# Design review of a nanobody against a Burkholderiales chromosome segregation ATPase

The target was a chromosome segregation ATPase from Burkholderiales, possibly a single domain of it.

Target sequence: MDHQSVKQSLDRLRAALESGAPLDDQLKSDLAALDADIHRLIDGQPPQAETGLVERARELSLRFAERHPTVALVLRELGTLLEGIGA

Starting nanobody sequence: EVQLVESGGGVVQPGRSLRLSCAASGFTISKYEMHWVRQAPGKGLEWIGNINSGGSTKYNPSLKSLVTISRDDSTNTLYLQMNSLRAEDTAIYYCARMDDEYGEYYSGDDPPVYWGKGTLVTVSS

Predicted starting complex, target first:
Amino acid sequence: MDHQSVKQSLDRLRAALESGAPLDDQLKSDLAALDADIHRLIDGQPPQAETGLVERARELSLRFAERHPTVALVLRELGTLLEGIGA
Amino acid sequence: EVQLVESGGGVVQPGRSLRLSCAASGFTISKYEMHWVRQAPGKGLEWIGNINSGGSTKYNPSLKSLVTISRDDSTNTLYLQMNSLRAEDTAIYYCARMDDEYGEYYSGDDPPVYWGKGTLVTVSS
Repeated sequence: MDHQSVKQSLDRLRAALESGAPLDDQLKSDLAALDADIHRLIDGQPPQAETGLVERARELSLRFAERHPTVALVLRELGTLLEGIGA
Repeated sequence: EVQLVESGGGVVQPGRSLRLSCAASGFTISKYEMHWVRQAPGKGLEWIGNINSGGSTKYNPSLKSLVTISRDDSTNTLYLQMNSLRAEDTAIYYCARMDDEYGEYYSGDDPPVYWGKGTLVTVSS
């Protein structure tokens, strides 16, 4: 499958996190876990968490929406891309 | 096919104003929340602001006095007016479509976020 679009979206996510308001520790942890599992998917490895990637990205997008609108935009994009590759 | 095409970038002198355009096709921009975002060289993505389906705008507080977002529904085009440009405004400027579901769970389906390819603005003496 085309993982390049997912990689681009992850790069945008990283860039979005470099600006904006500080994150609380739980949001940082949940994002780090999502990022790690997406990289496992790209590498052909099983994810650590049992909850699916699409649902986790969508849930995080909602939590970021008010204070981190760029992060929320990128997480929504990422969820759509992950759904497109069957994740 | 949804497309967003930014234009109006280029090299401008400090202190000048510039209006960027984002031509939309494949959808009606007045039905969606539209955003402007920029990325300076070596920096992260910085949110500029949005305009919702009702025409209300929100802005990044650090940029609020320098930018205005508008749209022309008859030409399906989103605009970013930037005033008093400075070297730090040098960036690639993107428009993006986000659904206007505004933080509500609809049917569990999220519509896609679409990004334009960006237009480069260089503010240089």

All structures and outcomes here were computed predictions, and none was checked by experiment.

Design 1. The replacement p.Gly108Ser changed a glycine in the binder's CDR3 loop that had no stable contact with the target. I judged it neutral for predicted binding, and the starting sequence remained the working design. The serine found no partner either, which probably explained why a small polar side chain made so little difference.

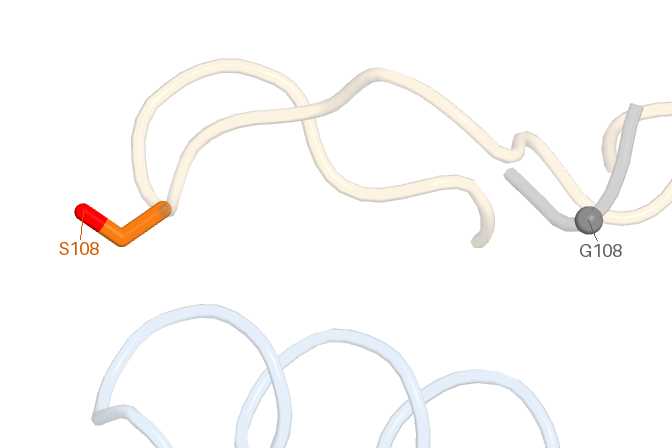
The site of p.Gly108Ser, with the old binder overlaid on the new pose, the old residue gray and the new one orange; target residues, blue in close-ups, were too distant to draw. Throughout, dashed lines are the polar contacts of just the one model drawn; the text goes by what most predictions agree on, which may be fewer bonds.

Design 2. The replacement p.Gly103Phe put an aromatic ring at another CDR3 glycine that lacked a lasting target contact. The predicted outcome was no real change in binding, and the glycine stayed. Phe103 did rest against target Arg58. Aromatic rings often pair well with arginine, but this added contact brought no evident advantage.

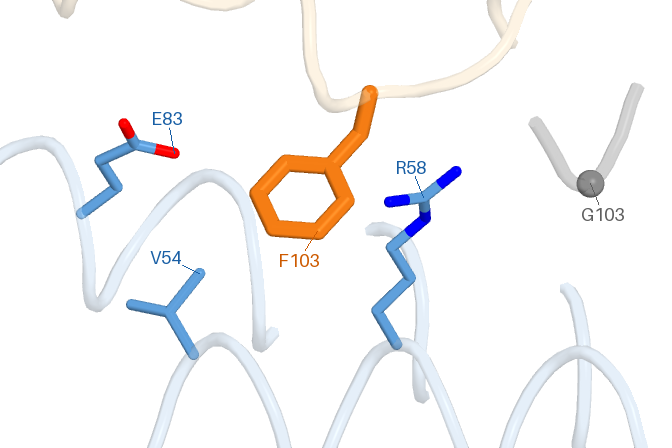
The site of p.Gly103Phe with target Val54, Arg58 and Glu83, the old binder overlaid on the new pose.

Design 3. The replacement p.Asp110Phe removed a CDR3 aspartate that formed a salt bridge with target Arg58. It left the binder's predicted hold looser than that of the working design and was dropped. The variant could not be placed reliably on the target, so its contacts were unknown. Loss of the charge pair was a plausible cause, as was the bulk of the ring.

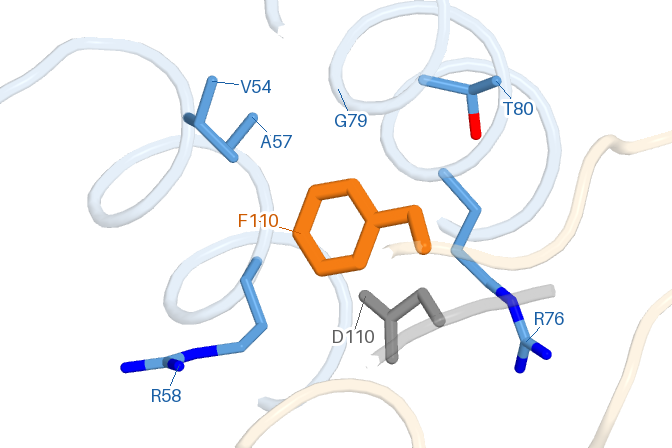
The site of p.Asp110Phe with target Val54, Ala57, Arg58, Arg76, Gly79 and Thr80.

Design 4. The replacement p.Asp110Gly took away the same side chain, the partner of target Arg58, without adding bulk. I counted it a loser for predicted binding, and Asp110 was retained. Again no dependable binding arrangement emerged. Since a large residue and the smallest one both fell short, the missing carboxylate was a likelier explanation than crowding.

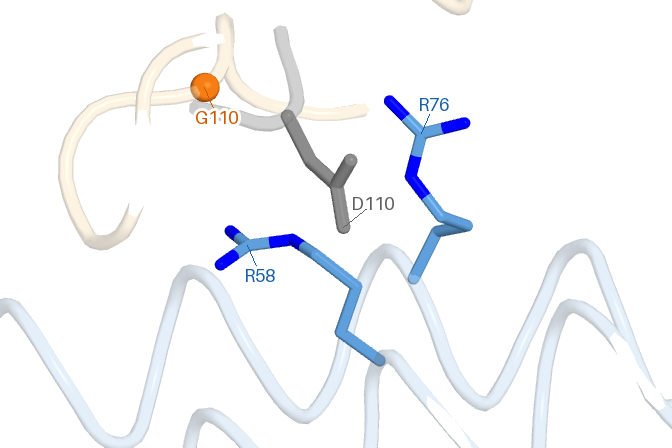
The site of p.Asp110Gly with target Arg58 and Arg76.

Design 5. The replacement p.Val113Glu put a charge in place of a CDR3 valine that lay against Leu73, Arg76 and Glu77 on a target helix. The outcome was a large gain in predicted binding, and this became the working design. Glu113 itself held no consistent contact. Elsewhere, binder Tyr114 took over from Pro112 against target Thr80, and binder Trp115 lost its hydrogen bond to target Glu77. These shifts suggested that the end of the loop had resettled, but they did not explain the size of the gain.

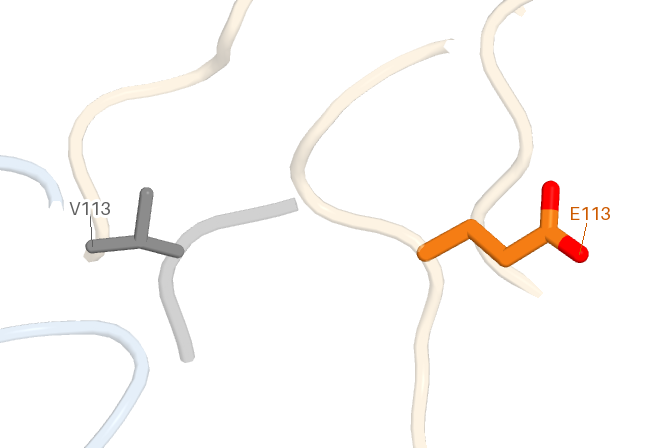
The site of p.Val113Glu, the old binder overlaid on the new pose, with no target residue near enough to draw.

Design 6. The pair p.Asp99Tyr + p.Asp100Gln changed adjacent acids in CDR3. Asp99 had a backbone hydrogen bond with target Arg76 and another hydrogen bond with target Thr80, while Asp100 only grazed Arg76. The pair left the modelled hold far looser and was discarded. No trustworthy complex was obtained. Removing two negative charges near an arginine may have been costly, but neither replacement could be blamed individually.

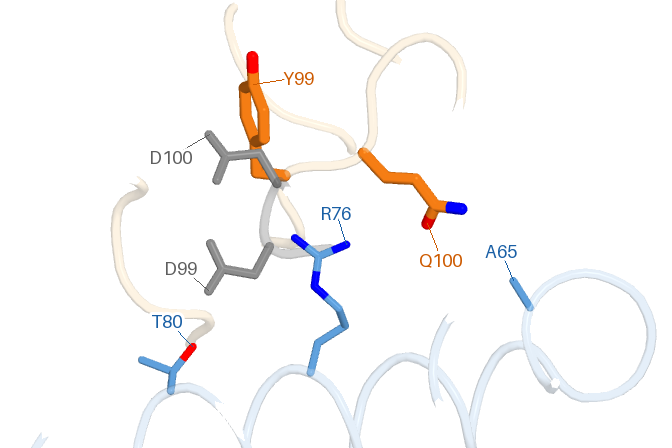
The sites of p.Asp99Tyr + p.Asp100Gln with target Ala65, Arg76 and Thr80.

Design 7. The replacement p.Tyr102Asp changed a CDR3 tyrosine that made only glancing contact with target Arg58. I rated it a heavy loser for predicted binding, and the tyrosine stayed. The variant's position on the target was uncertain, and so faint an original contact did not account for the loss. The ring may have supported the loop's shape, or the already acidic loop may have tolerated another charge poorly at this spot.

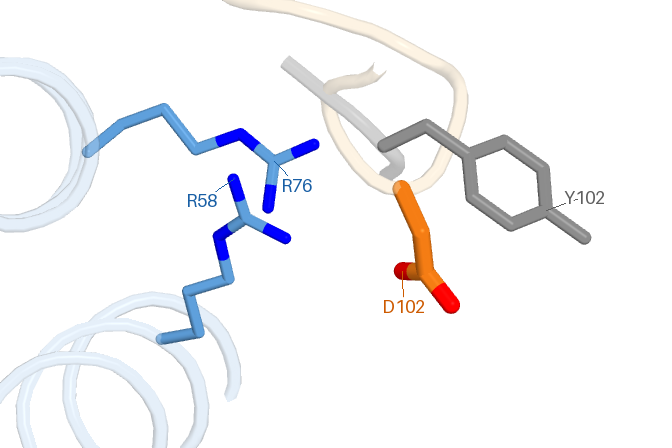
The site of p.Tyr102Asp with target Arg58 and Arg76.

Design 8. The pair p.Asp99Glu + p.Tyr105Leu lengthened the CDR3 acid that was hydrogen-bonded to target Arg76 and Thr80, and removed a ring that leaned on target Glu83. The outcome was a large loss of predicted binding, and neither replacement was kept. The binder had no well-defined placement. Because charge was conserved, altered geometry at position 99 or lost aromatic packing at 105 seemed the likely cause, though the two could not be separated.

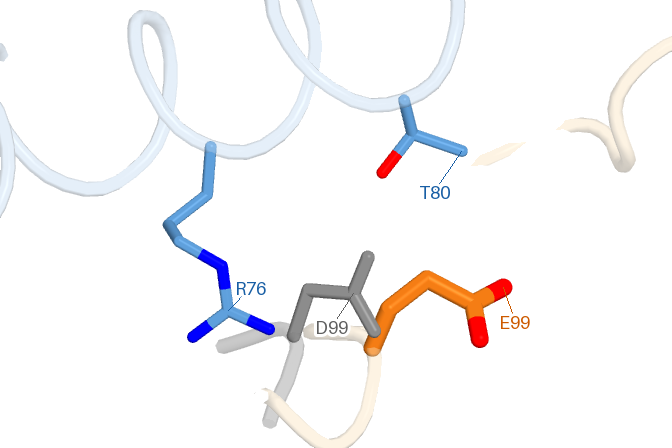
The site of p.Asp99Glu with target Arg76 and Thr80.

Design 9. The pair p.Met98Leu + p.Glu104Ser altered two CDR3 residues: Met98 sat against target Leu73 and Arg76, and Glu104 just brushed target Thr80. The computed hold came out far looser than that of the working design, which stood. No reliable contacts could be read. A branched leucine might have fitted less well than the flexible methionine, or the loop might have needed its glutamate; this design alone could not say.

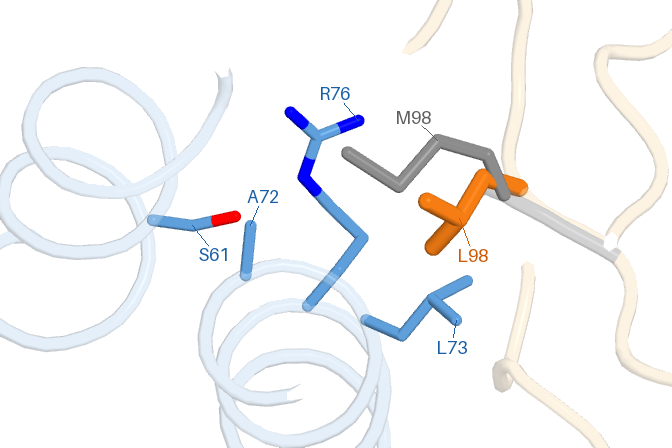
The site of p.Met98Leu with target Ser61, Ala72, Leu73 and Arg76, the variant overlaid on the earlier design's pose.

Design 10. The replacement p.Tyr106Leu changed a CDR3 tyrosine that scarcely reached target Gly84. I called it neutral for predicted binding, and it was not adopted. Leu106 had no persistent contact, while the neighboring binder Tyr105 came to lie against Gly84. The ring at 106 appeared dispensable in this background, perhaps because its neighbor could cover the same patch.

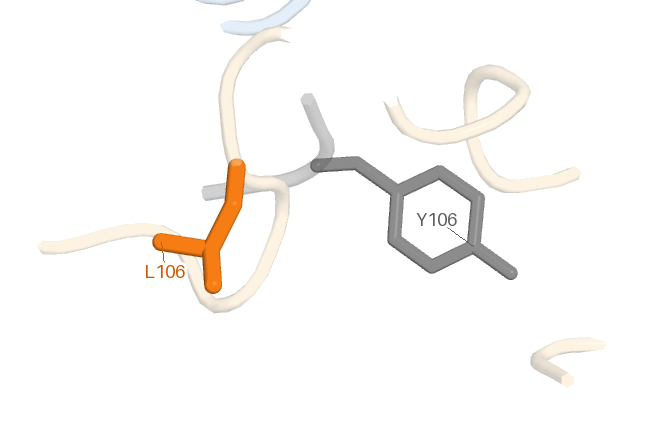
The site of p.Tyr106Leu, with no target residue near enough to draw.

Design 11. The replacement p.Met98Leu, now alone, changed the binder methionine that rested on target Leu73 and Arg76. The outcome was a large loss of predicted binding, and it was set aside. Once more the complex was poorly defined. Leucine was therefore sufficient to produce a loss like that of design 9, although the effect of p.Glu104Ser remained unknown. Hydrophobicity alone was apparently not what this position needed.

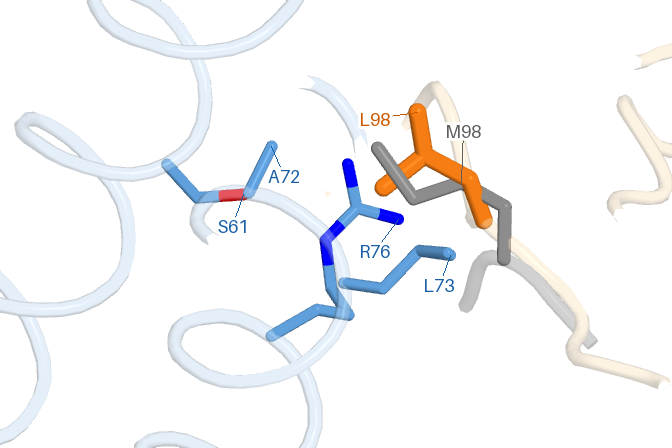
The site of p.Met98Leu with target Ser61, Ala72, Leu73 and Arg76.

Design 12. The replacement p.Met98Asp put a short acid in place of the same methionine, beside target Leu73 and Arg76. It left the predicted hold tighter and joined p.Val113Glu in the working design. Asp98 kept both contacts and added a salt bridge to Arg76, while binder Asp99 gave up its backbone hydrogen bond with that arginine. Aspartate branches much as leucine does, so their opposite outcomes pointed to charge pairing as the source of the gain.

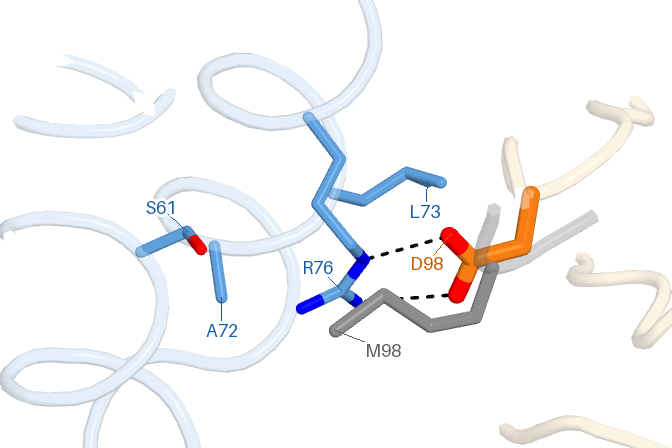
The site of p.Met98Asp with target Ser61, Ala72, Leu73 and Arg76.

Design 13. The replacement p.Glu113Val restored the original CDR3 valine where the glutamate still had no regular target partner. I marked it a loser for predicted binding, and Glu113 stayed. Val113 regained target Leu73, Arg76 and Glu77, and binder Pro112 returned to target Thr80. However, binder Tyr106 left target Leu81 and Gly84, and binder Pro111 left target Ser5. The valine's local packing seemed to come at the expense of how the rest of the loop sat.

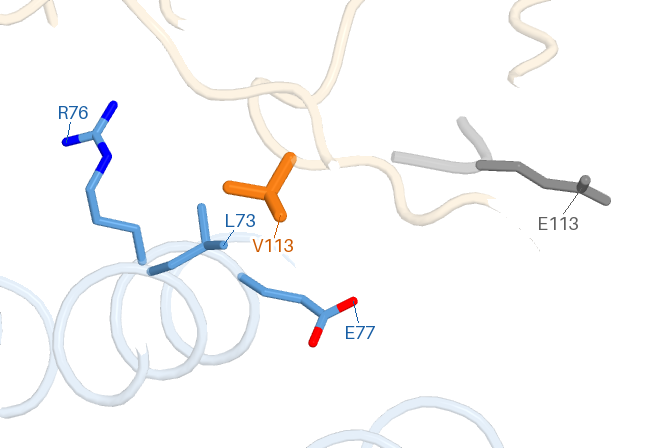
The site of p.Glu113Val with target Leu73, Arg76 and Glu77, the old binder overlaid on the new pose.

Design 14. The replacement p.Ala96Trp greatly enlarged a residue at the base of CDR3 that had only marginal contact with target Leu73. The outcome was a large loss of predicted binding, and the alanine was retained. Trp96 reached target Leu73, Val74 and Glu77, but binder Trp115 lost Leu73, and binder Tyr106 and Pro111 lost target Leu81 and Ser5, respectively. The bulky indole probably acted as a wedge, making its own contacts by displacing established ones.

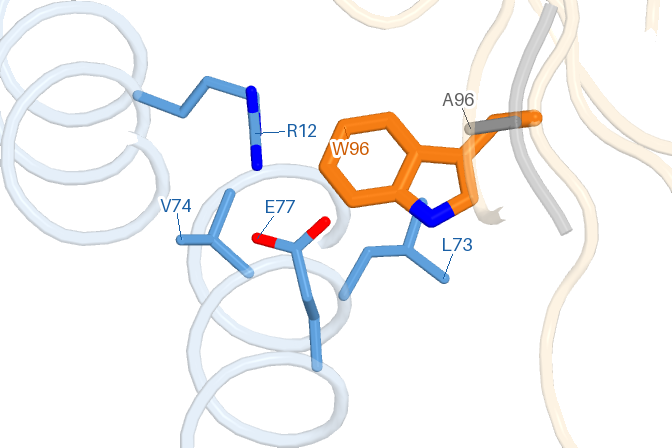
The site of p.Ala96Trp with target Arg12, Leu73, Val74 and Glu77.

Design 15. The pair p.Asp98Ser + p.Asp109Ser neutralized two CDR3 acids. Asp98 touched target Leu73 and was salt-bridged to target Arg76, whereas Asp109 had no settled contact. The pair left the expected hold far looser and was rejected. The variant could not be positioned with confidence. Losing the bridge to Arg76 was the simplest interpretation, but a role for Asp109 could not be excluded.

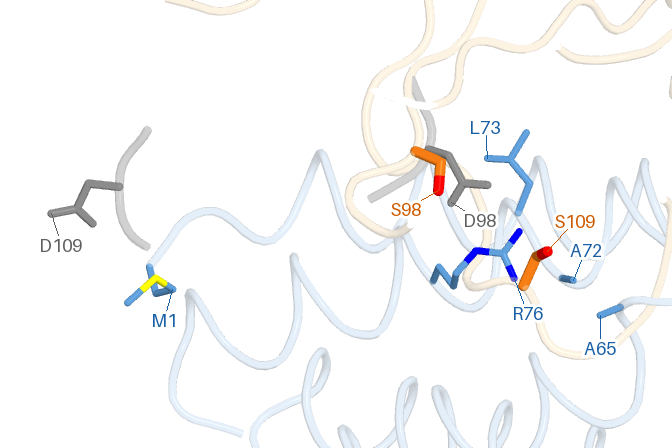
The sites of p.Asp98Ser + p.Asp109Ser with target Met1, Ala65, Ala72, Leu73 and Arg76, the variant overlaid on the earlier design's pose.

Design 16. The replacement p.Asp99Leu removed a CDR3 aspartate that lay against target Thr80 and hydrogen-bonded to it. I considered it neutral for predicted binding, and the working design was unchanged. Leu99 rested on target Arg76 instead, binder Tyr114 picked up target Leu81, and binder Trp115 formed a hydrogen bond to target Glu77. The new contacts seemed to balance those lost, suggesting that with Asp98 present, position 99 did not need to be acidic.

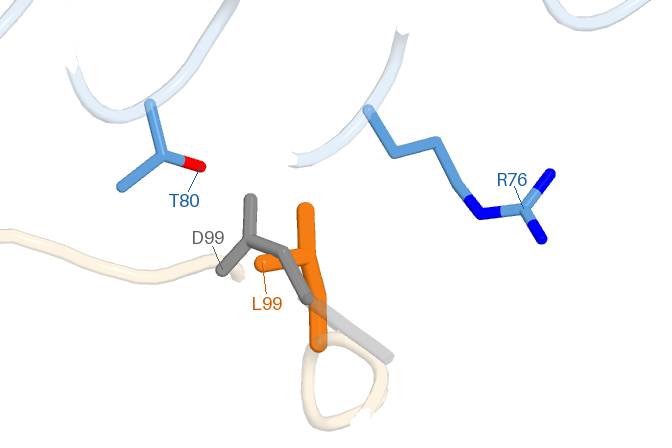
The site of p.Asp99Leu with target Arg76 and Thr80.

Design 17. The pair p.His35Tyr + p.Asp99Tyr changed a CDR1 histidine that touched target Leu73 and the CDR3 aspartate bonded to target Thr80. The outcome was a gain in predicted binding, and both entered the working design. Tyr35 kept Leu73 and added a hydrogen bond to target Arg76, while Tyr99 lay across target Arg76, Glu77 and Thr80 and hydrogen-bonded to Glu77. Binder Val37 took over from Leu45 at target Thr70, and binder Tyr114 left Thr80. Binder Glu113 gained a salt bridge to target Arg12, though it also came near the like charge of Glu77. Tyrosine's combination of ring and hydroxyl plausibly suited this partly hydrophobic, partly charged helix, but neither replacement was tested alone. The contrast with design 6, which also contained Tyr99, suggested that the accompanying residues mattered.

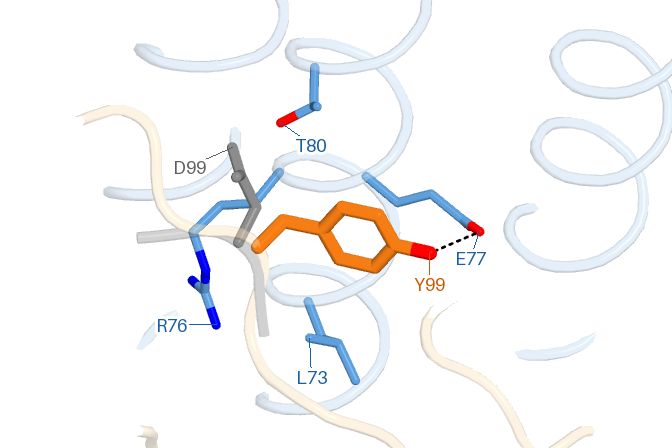
The site of p.Asp99Tyr with target Leu73, Arg76, Glu77 and Thr80.

The best design overall was design 17, which carried p.His35Tyr + p.Met98Asp + p.Asp99Tyr + p.Val113Glu. It was predicted to bind far better than the starting nanobody, and its interface was modelled with confidence.

Final sequence: EVQLVESGGGVVQPGRSLRLSCAASGFTISKYEMYWVRQAPGKGLEWIGNINSGGSTKYNPSLKSLVTISRDDSTNTLYLQMNSLRAEDTAIYYCARDYDEYGEYYSGDDPPEYWGKGTLVTVSS

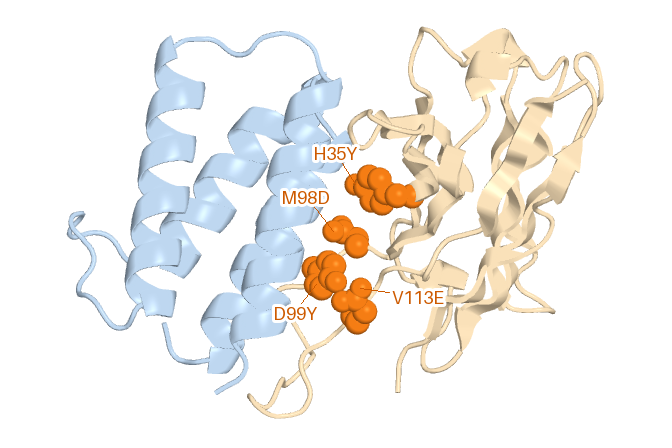
The whole final complex, with the target pale blue, the binder pale orange and the side chains that differ from the start as orange spheres.

The predictions favored a binder centered on target Leu73 and Arg76 and the adjoining helix surface at Glu77 and Thr80. The preferred binder residues there were an aspartate at 98 to pair with Arg76, and tyrosines at 35 and 99, supported only as a pair, to combine packing with hydrogen bonds. Glutamate was preferred to valine at 113 in both comparisons, even before it reached target Arg12. The binder's framework supplied hydrophobic contacts through residues that were never varied: Val37 on target Thr70, Trp47 on Pro69, Trp115 on Arg12, Leu73 and Val74, and Leu45 on Arg12, Ala15 and Ala16, with a backbone hydrogen bond to Ala15. In CDR3, Glu101 paired with target Arg58, while Tyr106, Pro111 and Pro112 extended the packing.

The predictions disfavored tryptophan at binder position 96, leucine at 98 and aspartate at 102. They also argued against removing Asp110, at least in the starting design, where it was the partner of Arg58. The paired losses called for caution at binder Asp100, Tyr105 and Asp109, without showing that any one was essential. Overall, they favored well-placed acids and an undisturbed fit of the whole CDR3 loop over added local packing that cost contacts elsewhere.